# A helical minibinder against UPF0122 protein NCTC12940_01099

The target is UPF0122 protein NCTC12940_01099 from [Eubacterium] infirmum.

Target sequence: MEDFAKTSMLFDIYGGLLTDKKKRVMEMYHEDDMSLSEIAEELEVSRAAVYDSLRSAESLLHSYEEKLGILDDYLRRGKLAEELGYCVSEARGLLNKASIDCKSKDKLDKYLAEATKLIDELD

Starting binder sequence: SDREIIRRMLRRIIRARFAIDRAIRSVARDSDDDDEDSRRRRRSLRRARREYREETSDPYKEALEELLNQ

The two are predicted to dock like this:
């Protein structure tokens, strides 16, 4: 996962724990797509001060993730749902080609459709 | 447990927040840089993100703080 994208997700999850000043800098950088220079002008501080504030905020966000693991859990659950979805899709493909009676085919397809709905609700 | 109930609540809010973020990125990727309609859509989505974050912020922050203190 890219460092910028991961930090944006961590900010979405843990940003409420940051001070108002750090939260504002993170919003400008990650959500409003502002450059360090643009943020520095807006806040009337040096570009170096903006950079330091971003690094401090990122460090705090990562420390919260080390303690709570909420992003890791979200990503792991999403990956599991994707893998289960693939397995069900493959099973439905094989069922479609299978040389078995129509009643069995219909019943199995119903179970696989139910599995797909349950996977969507897993998270 | 209370910890797992709290984590489940947080996951639901986080899914909603990430869905809004994906929608914003989809609009930005599709077009859009100079297009007035695209800029209007992005502003509307960013407003929705801010509103949703604010609507859920107090119980969400309290839940995070409770998890950190356990």
């Amino acid at each position: 996962m890219e460092d910028f994208a991961k930090t944006s997700m961590l900010f979405d999850i843990y940003g409420g724990l940051l001070t108002d000043k750090k939260k504002r800098v993170m919003e400008m950088y990650h959500e409003d797509d502002m450059s360090l220079s643009e943020i520095a002008e807006e806040l009337e501080v040096s570009r170096a001060a903006v950079y330091d504030s971003l690094r401090s905020a990122e460090s705090l966000l990562h420390s919260y993730e080390e303690k709570l693991g909420i992003l890791d859990d979200y990503l792991r659950r999403g990956k599991l749902a994707e893998e289960l979805g693939y397995c069900v899709s493959e099973a439905r493909g094989l069922l479609n080609k299978a040389s078995i009676d129509c009643k069995s085919k219909d019943k199995l397809d119903k179970y696989l459709a139910e599995a797909t709905k349950l996977i969507d609700e897993l998270d | 447990s209370d910890r797992e109930i709290i984590r489940r609540m947080l996951r639901r809010i986080i899914r909603a927040r990430f869905a809004i973020d994906r929608a914003i990125r989809s609009v930005a990727r599709d077009s859009d840089d100079d297009d007035e309609d695209s800029r209007r859509r992005r502003r509307s989505l960013r407003r929705a993100r801010r509103e949703y974050r604010e609507e859920t912020s107090d119980p969400y922050k309290e839940a995070l703080e409770e998890l950190l203190n356990q």

Every structure and binding outcome described here is a computer prediction, not a measurement.

## Nonpolar contacts on both helices

The first variant swaps leucine 10 to isoleucine in the binder's first helix, where the leucine only grazes the target's Ile70. The calculation rates it about level with the starting design, which remains the reference, the best design so far. Ile10 rests more fully against Ile70, and binder Arg22 gains a hydrogen bond to target Tyr74, but neither brings a clear predicted benefit.

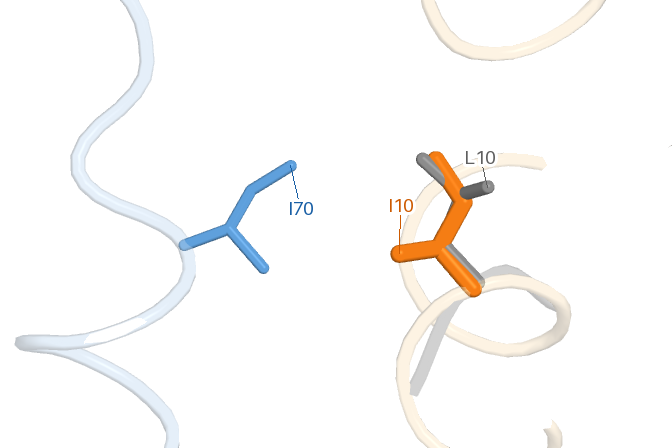
Leucine 10 to isoleucine beside target Ile70, with the old side chain in gray, the new one in orange and the target's residues in blue. Only one of the repeated predictions is pictured each time, with dashes for its possible hydrogen bonds; a bond that most other predictions lack is treated as absent in the text.

The next swap at this lightly engaged position is leucine 10 to phenylalanine. The calculation strongly disfavors it. The ring lies against target Ile70, and binder Arg50 gains a salt bridge to target Glu31, so the contacts do not explain the penalty. A rigid aromatic group may fit here less easily than a smaller aliphatic one.

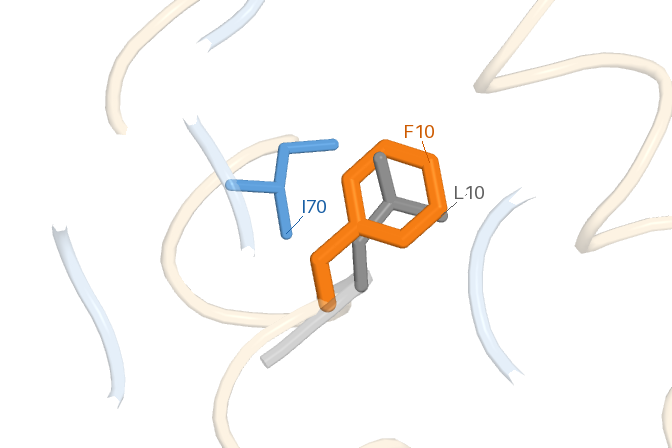
Leucine 10 to phenylalanine, shown with target Ile70.

Binder Phe18 nestles among the target's Met9, Asp12, Ile13 and Tyr74. Changing phenylalanine 18 to leucine is disfavored by the calculation. Leucine keeps the other neighbors but loses Ile13, and a new hydrogen bond from binder Arg22 to Tyr74 does not make up the difference. The broader ring probably covers this patch more completely.

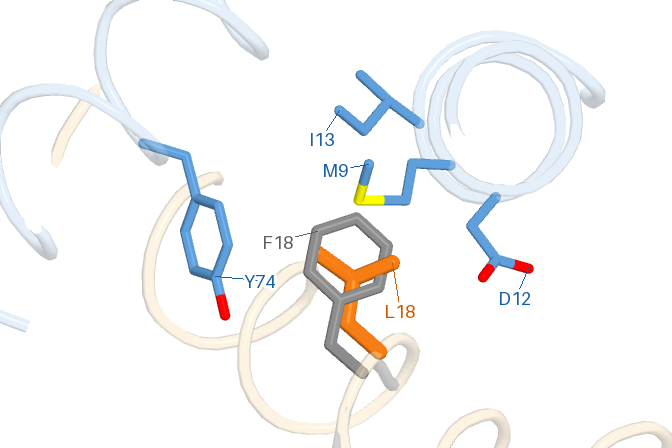
Phenylalanine 18 to leucine among target Met9, Asp12, Ile13 and Tyr74.

On the binder's second helix, leucine 67 to methionine alters a side chain that leans on target Leu68. The calculation disfavors this variant. Methionine reaches the same partner, so no lost contact accounts for the result; its more flexible chain may cost more to hold in place.

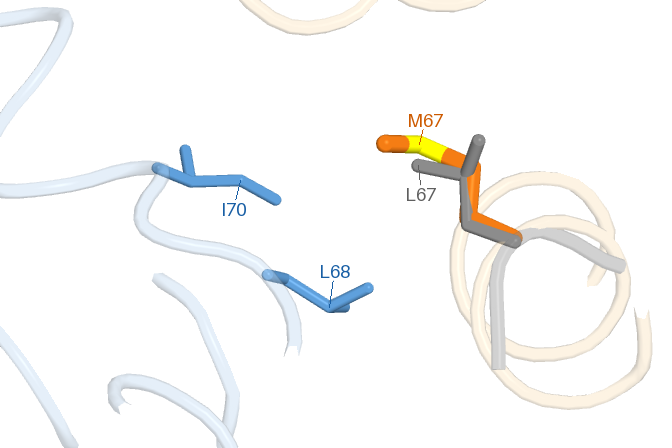
Leucine 67 to methionine near target Leu68 and Ile70.

## Around the target's Asp123 and Lys67

Binder Arg15 lies against target Asp123 and forms a salt bridge with it. With arginine 15 to leucine, the design is disfavored by the calculation. Leucine touches target Tyr74 and Asp123 but cannot pair with a charge. Elsewhere, binder Arg17 settles against target Asp12, and binder Arg53 gains a salt bridge to target Glu27. These additions apparently fail to offset placing a nonpolar group beside an acidic residue.

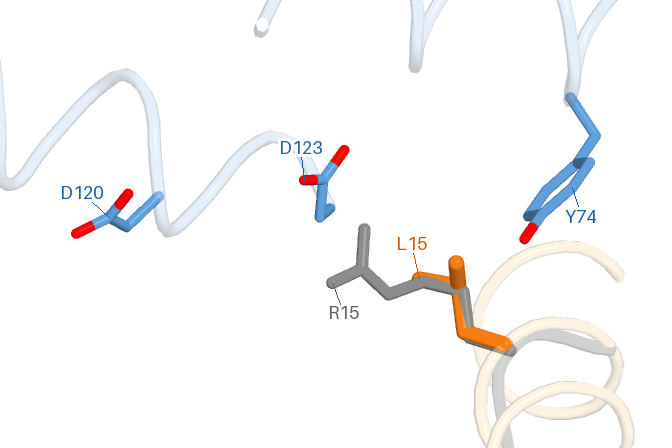
Arginine 15 to leucine, shown with target Tyr74, Asp120 and Asp123.

Leucine 68 to tyrosine changes a binder residue that sits against the target's Leu17, Tyr64, Lys67 and Leu68. The calculation shows no real preference, and the reference keeps its leucine. Tyrosine retains all these neighbors and adds a backbone hydrogen bond with Lys67. The site seems to accept a larger side chain without rewarding it.

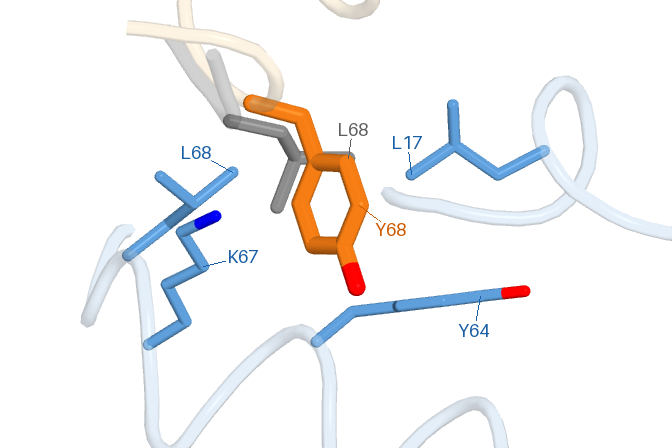
Leucine 68 to tyrosine against target Leu17, Tyr64, Lys67 and Leu68.

## The surface formed by Ile13, Ile70 and Tyr74

In the first helix, binder Ile14 touches only target Ile13. The swap of isoleucine 14 to tyrosine is favored by the calculation, and this variant becomes the reference. Tyrosine keeps the contact with Ile13 and extends to target Ile70 and Tyr74. Its long, flat side chain probably buries nonpolar surface that isoleucine cannot reach.

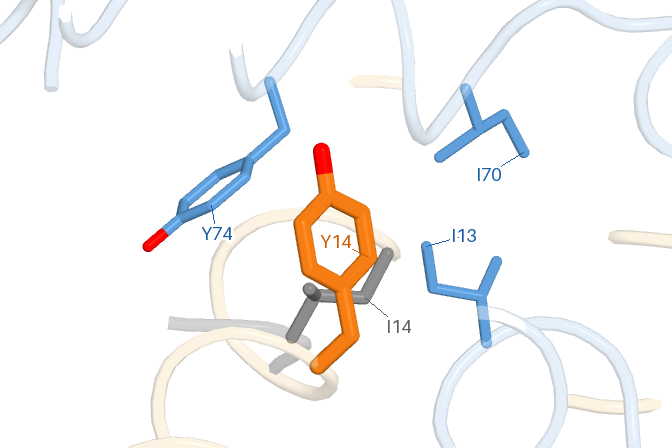
Isoleucine 14 to tyrosine, shown with target Ile13, Ile70 and Tyr74.

One helical turn along, phenylalanine 18 to alanine removes the ring that meets target Met9, Asp12, Ile13 and Tyr74. The calculation disfavors this heavily. Alanine makes no lasting contact with the target; binder Tyr14 also loses target Ile70, and binder Arg49 no longer rests on target Glu31. Together with the leucine variant, this suggests that the ring is an anchor, with the penalty growing as the side chain shrinks.

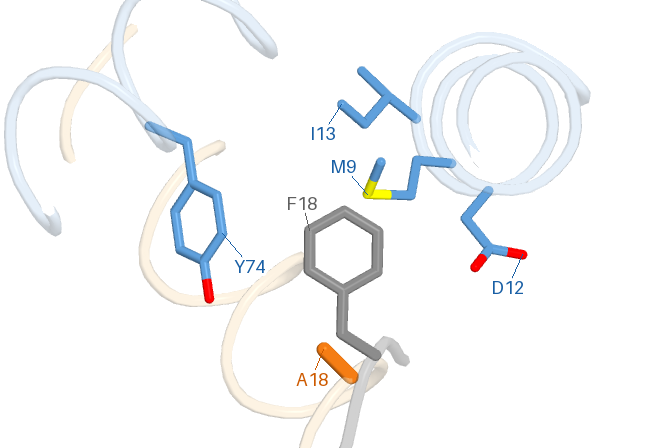
Phenylalanine 18 to alanine, shown with target Met9, Asp12, Ile13 and Tyr74.

The following variant combines leucine 10 to tyrosine with lysine 61 to threonine. In the reference, Leu10 brushes target Ile70 and Lys61 lies over target Gly16. The pair is strongly disfavored by the calculation. No reliable binding arrangement emerges, so new contacts cannot be described. A poor fit for a ring at position 10 would agree with the phenylalanine result, but the shorter side chain at 61 could also be responsible.

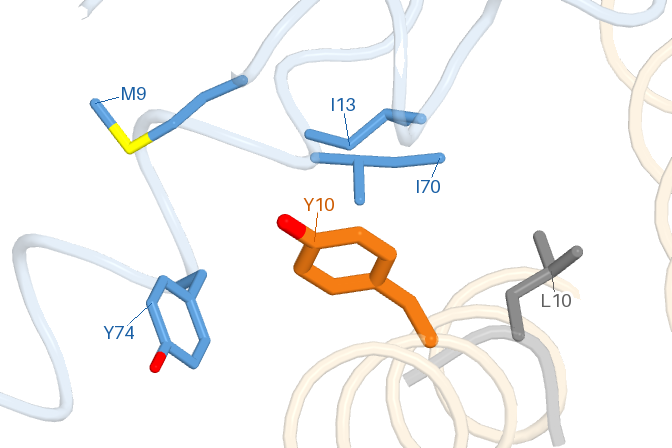
Leucine 10 to tyrosine, shown with target Met9, Ile13, Ile70 and Tyr74.

## The second helix, from Gly16 to Glu31

Serine 57 to glutamine is made together with lysine 61 to arginine. Binder Ser57 has no persistent target partner, while Lys61 covers target Gly16. The calculation favors the combination, and both swaps join Tyr14 in the reference. Gln57 remains free of the target and Arg61 still covers Gly16, so the contacts offer no clear explanation. Glutamine generally suits a helix better than serine, and arginine's flat tip may lie well over a glycine, but neither swap can be credited alone.

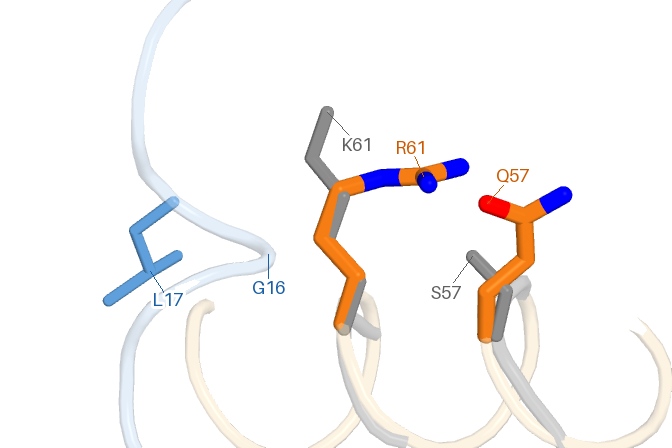
Lysine 61 to arginine and serine 57 to glutamine, shown with target Gly16 and Leu17.

Arginine 46 to lysine concerns a binder residue that, in the current reference, only skims target Glu31 and Asp33. The calculation is essentially indifferent, and arginine stays. Lysine keeps the positive charge and a faint contact with Glu31, which seems sufficient at this edge of the interface.

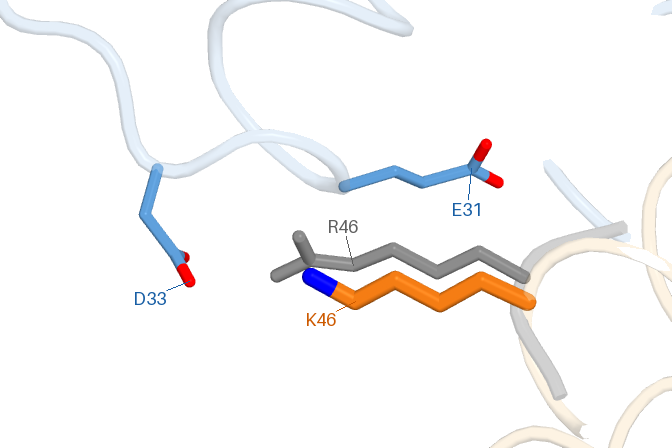
Arginine 46 to lysine near target Glu31 and Asp33.

Binder Tyr60 rests on target Ile13 and hydrogen-bonds to its backbone. Tyrosine 60 to phenylalanine, which removes only the hydroxyl, is sharply disfavored by the calculation. The ring still meets Ile13, but the hydrogen bond is gone. Binder Asp21 also moves away from target Glu31, which if anything should ease repulsion. The likeliest reading is that the hydroxyl fixes the helix in place and satisfies a backbone group that would otherwise lack a partner.

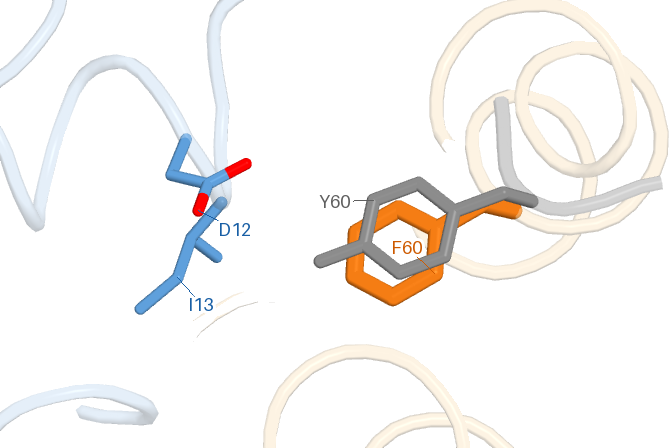
Tyrosine 60 to phenylalanine beside target Asp12 and Ile13.

## Charged residues and positions away from the target

Isoleucine 6 to phenylalanine and arginine 50 to lysine together change binder residues that have no regular contact with the target. The calculation disfavors this variant. Neither new side chain finds a target partner, leaving the result unexplained by contacts and the responsible swap unknown.

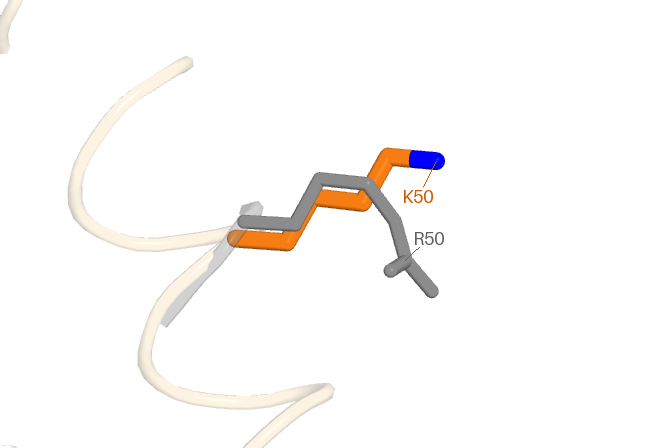
Arginine 50 to lysine, with no target residue near enough to be drawn.

Another variant pairs isoleucine 13 to tyrosine with arginine 53 to leucine. The binder's Ile13 does not steadily engage the target, whereas Arg53 forms salt bridges with target Asp12 and Glu31. The result is strongly disfavored by the calculation. Neither new residue holds a target contact, and the surroundings rearrange. Binder Tyr14 trades its contact with target Tyr74 for a hydrogen bond to the backbone of target Ile13. Binder Arg17 pairs with Asp12, binder Arg22 bonds to Tyr74, and binder Arg49 slips off Glu31. Losing Arg53's salt bridges is a plausible cause, though this variant cannot separate the swaps.

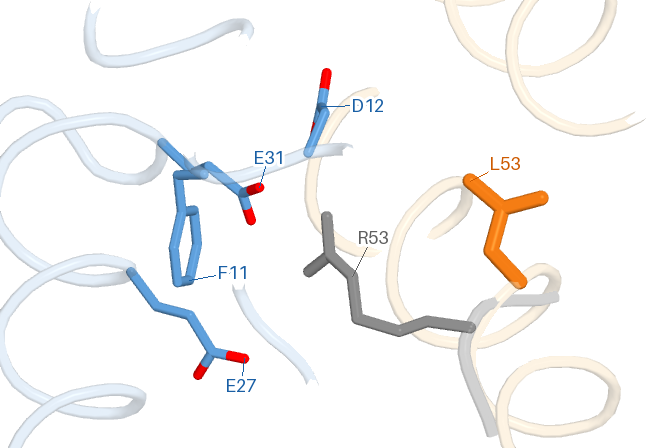
Arginine 53 to leucine, shown with target Phe11, Asp12, Glu27 and Glu31.

Binder Arg11 makes a salt bridge with target Asp73 while lying against the similarly charged target Arg77. For arginine 11 to lysine, the calculation finds little difference, and the reference is unchanged. Lysine loses both the salt bridge and the close fit against Arg77, yet stays near that positive charge. Arginine's contacts here appear to contribute little overall.

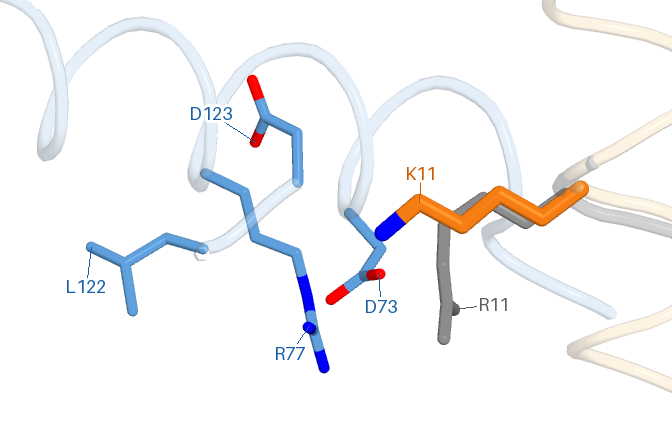
Arginine 11 to lysine, shown with target Asp73, Arg77, Leu122 and Asp123.

Arginine 53 to leucine is then made alone, replacing the binder residue that bridges target Asp12 and Glu31. The calculation disfavors it by a wide margin. Leucine has no stable target contact, and the binder shifts position. Its Ile6 and Leu10 now meet target Ile70 and Ile13, respectively, while its Arg11 leaves target Arg77. Binder Arg7 gives up a hydrogen bond to the backbone of target Leu68 and approaches Arg77 instead. This swap is therefore enough for a large predicted loss, probably because the salt bridges help orient the whole binder.

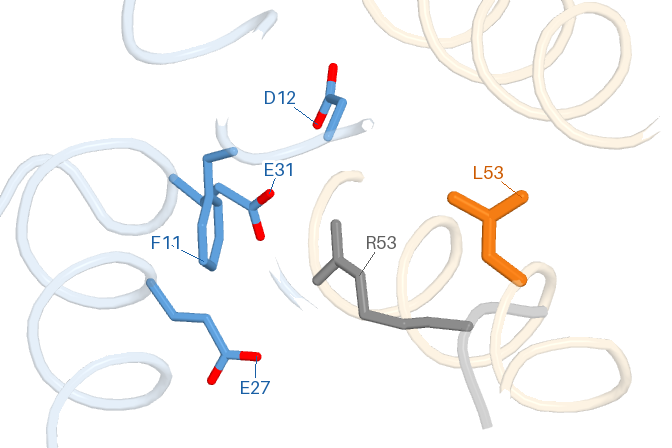
Arginine 53 to leucine as a single swap, shown with target Phe11, Asp12, Glu27 and Glu31.

## The complete interface

The best design carries isoleucine 14 to tyrosine, serine 57 to glutamine and lysine 61 to arginine. The calculation favors it over the starting binder and models its interface with confidence.

Final binder sequence: SDREIIRRMLRRIYRARFAIDRAIRSVARDSDDDDEDSRRRRRSLRRARREYREETQDPYREALEELLNQ

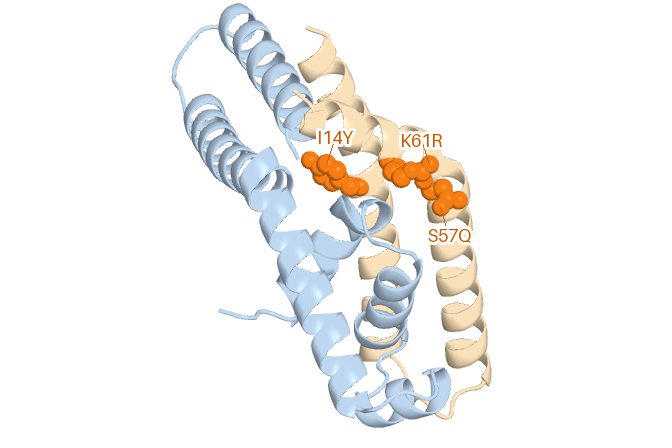
The whole final complex, with the target in pale blue, the binder in pale orange and the side chains that differ from the start as orange spheres.

The predictions favor a binder that covers the target's nonpolar surface around Ile13 and Tyr74 with aromatic side chains, namely tyrosine at binder position 14 and phenylalanine at 18. They also favor well-placed polar groups: the hydroxyl of binder Tyr60 at the backbone of target Ile13, binder Arg53 between target Asp12 and Glu31, and binder Arg15 beside target Asp123. Gln57 and Arg61 are favored as a pair, and leucine is preferred to methionine at 67. There is more latitude at binder positions 11 and 46, which accept lysine, at 68, which accepts tyrosine, and at 10, which accepts isoleucine.

The predictions argue against shrinking Phe18, removing the Tyr60 hydroxyl, replacing Arg15 or Arg53 with leucine, and putting phenylalanine, or possibly any ring, at position 10.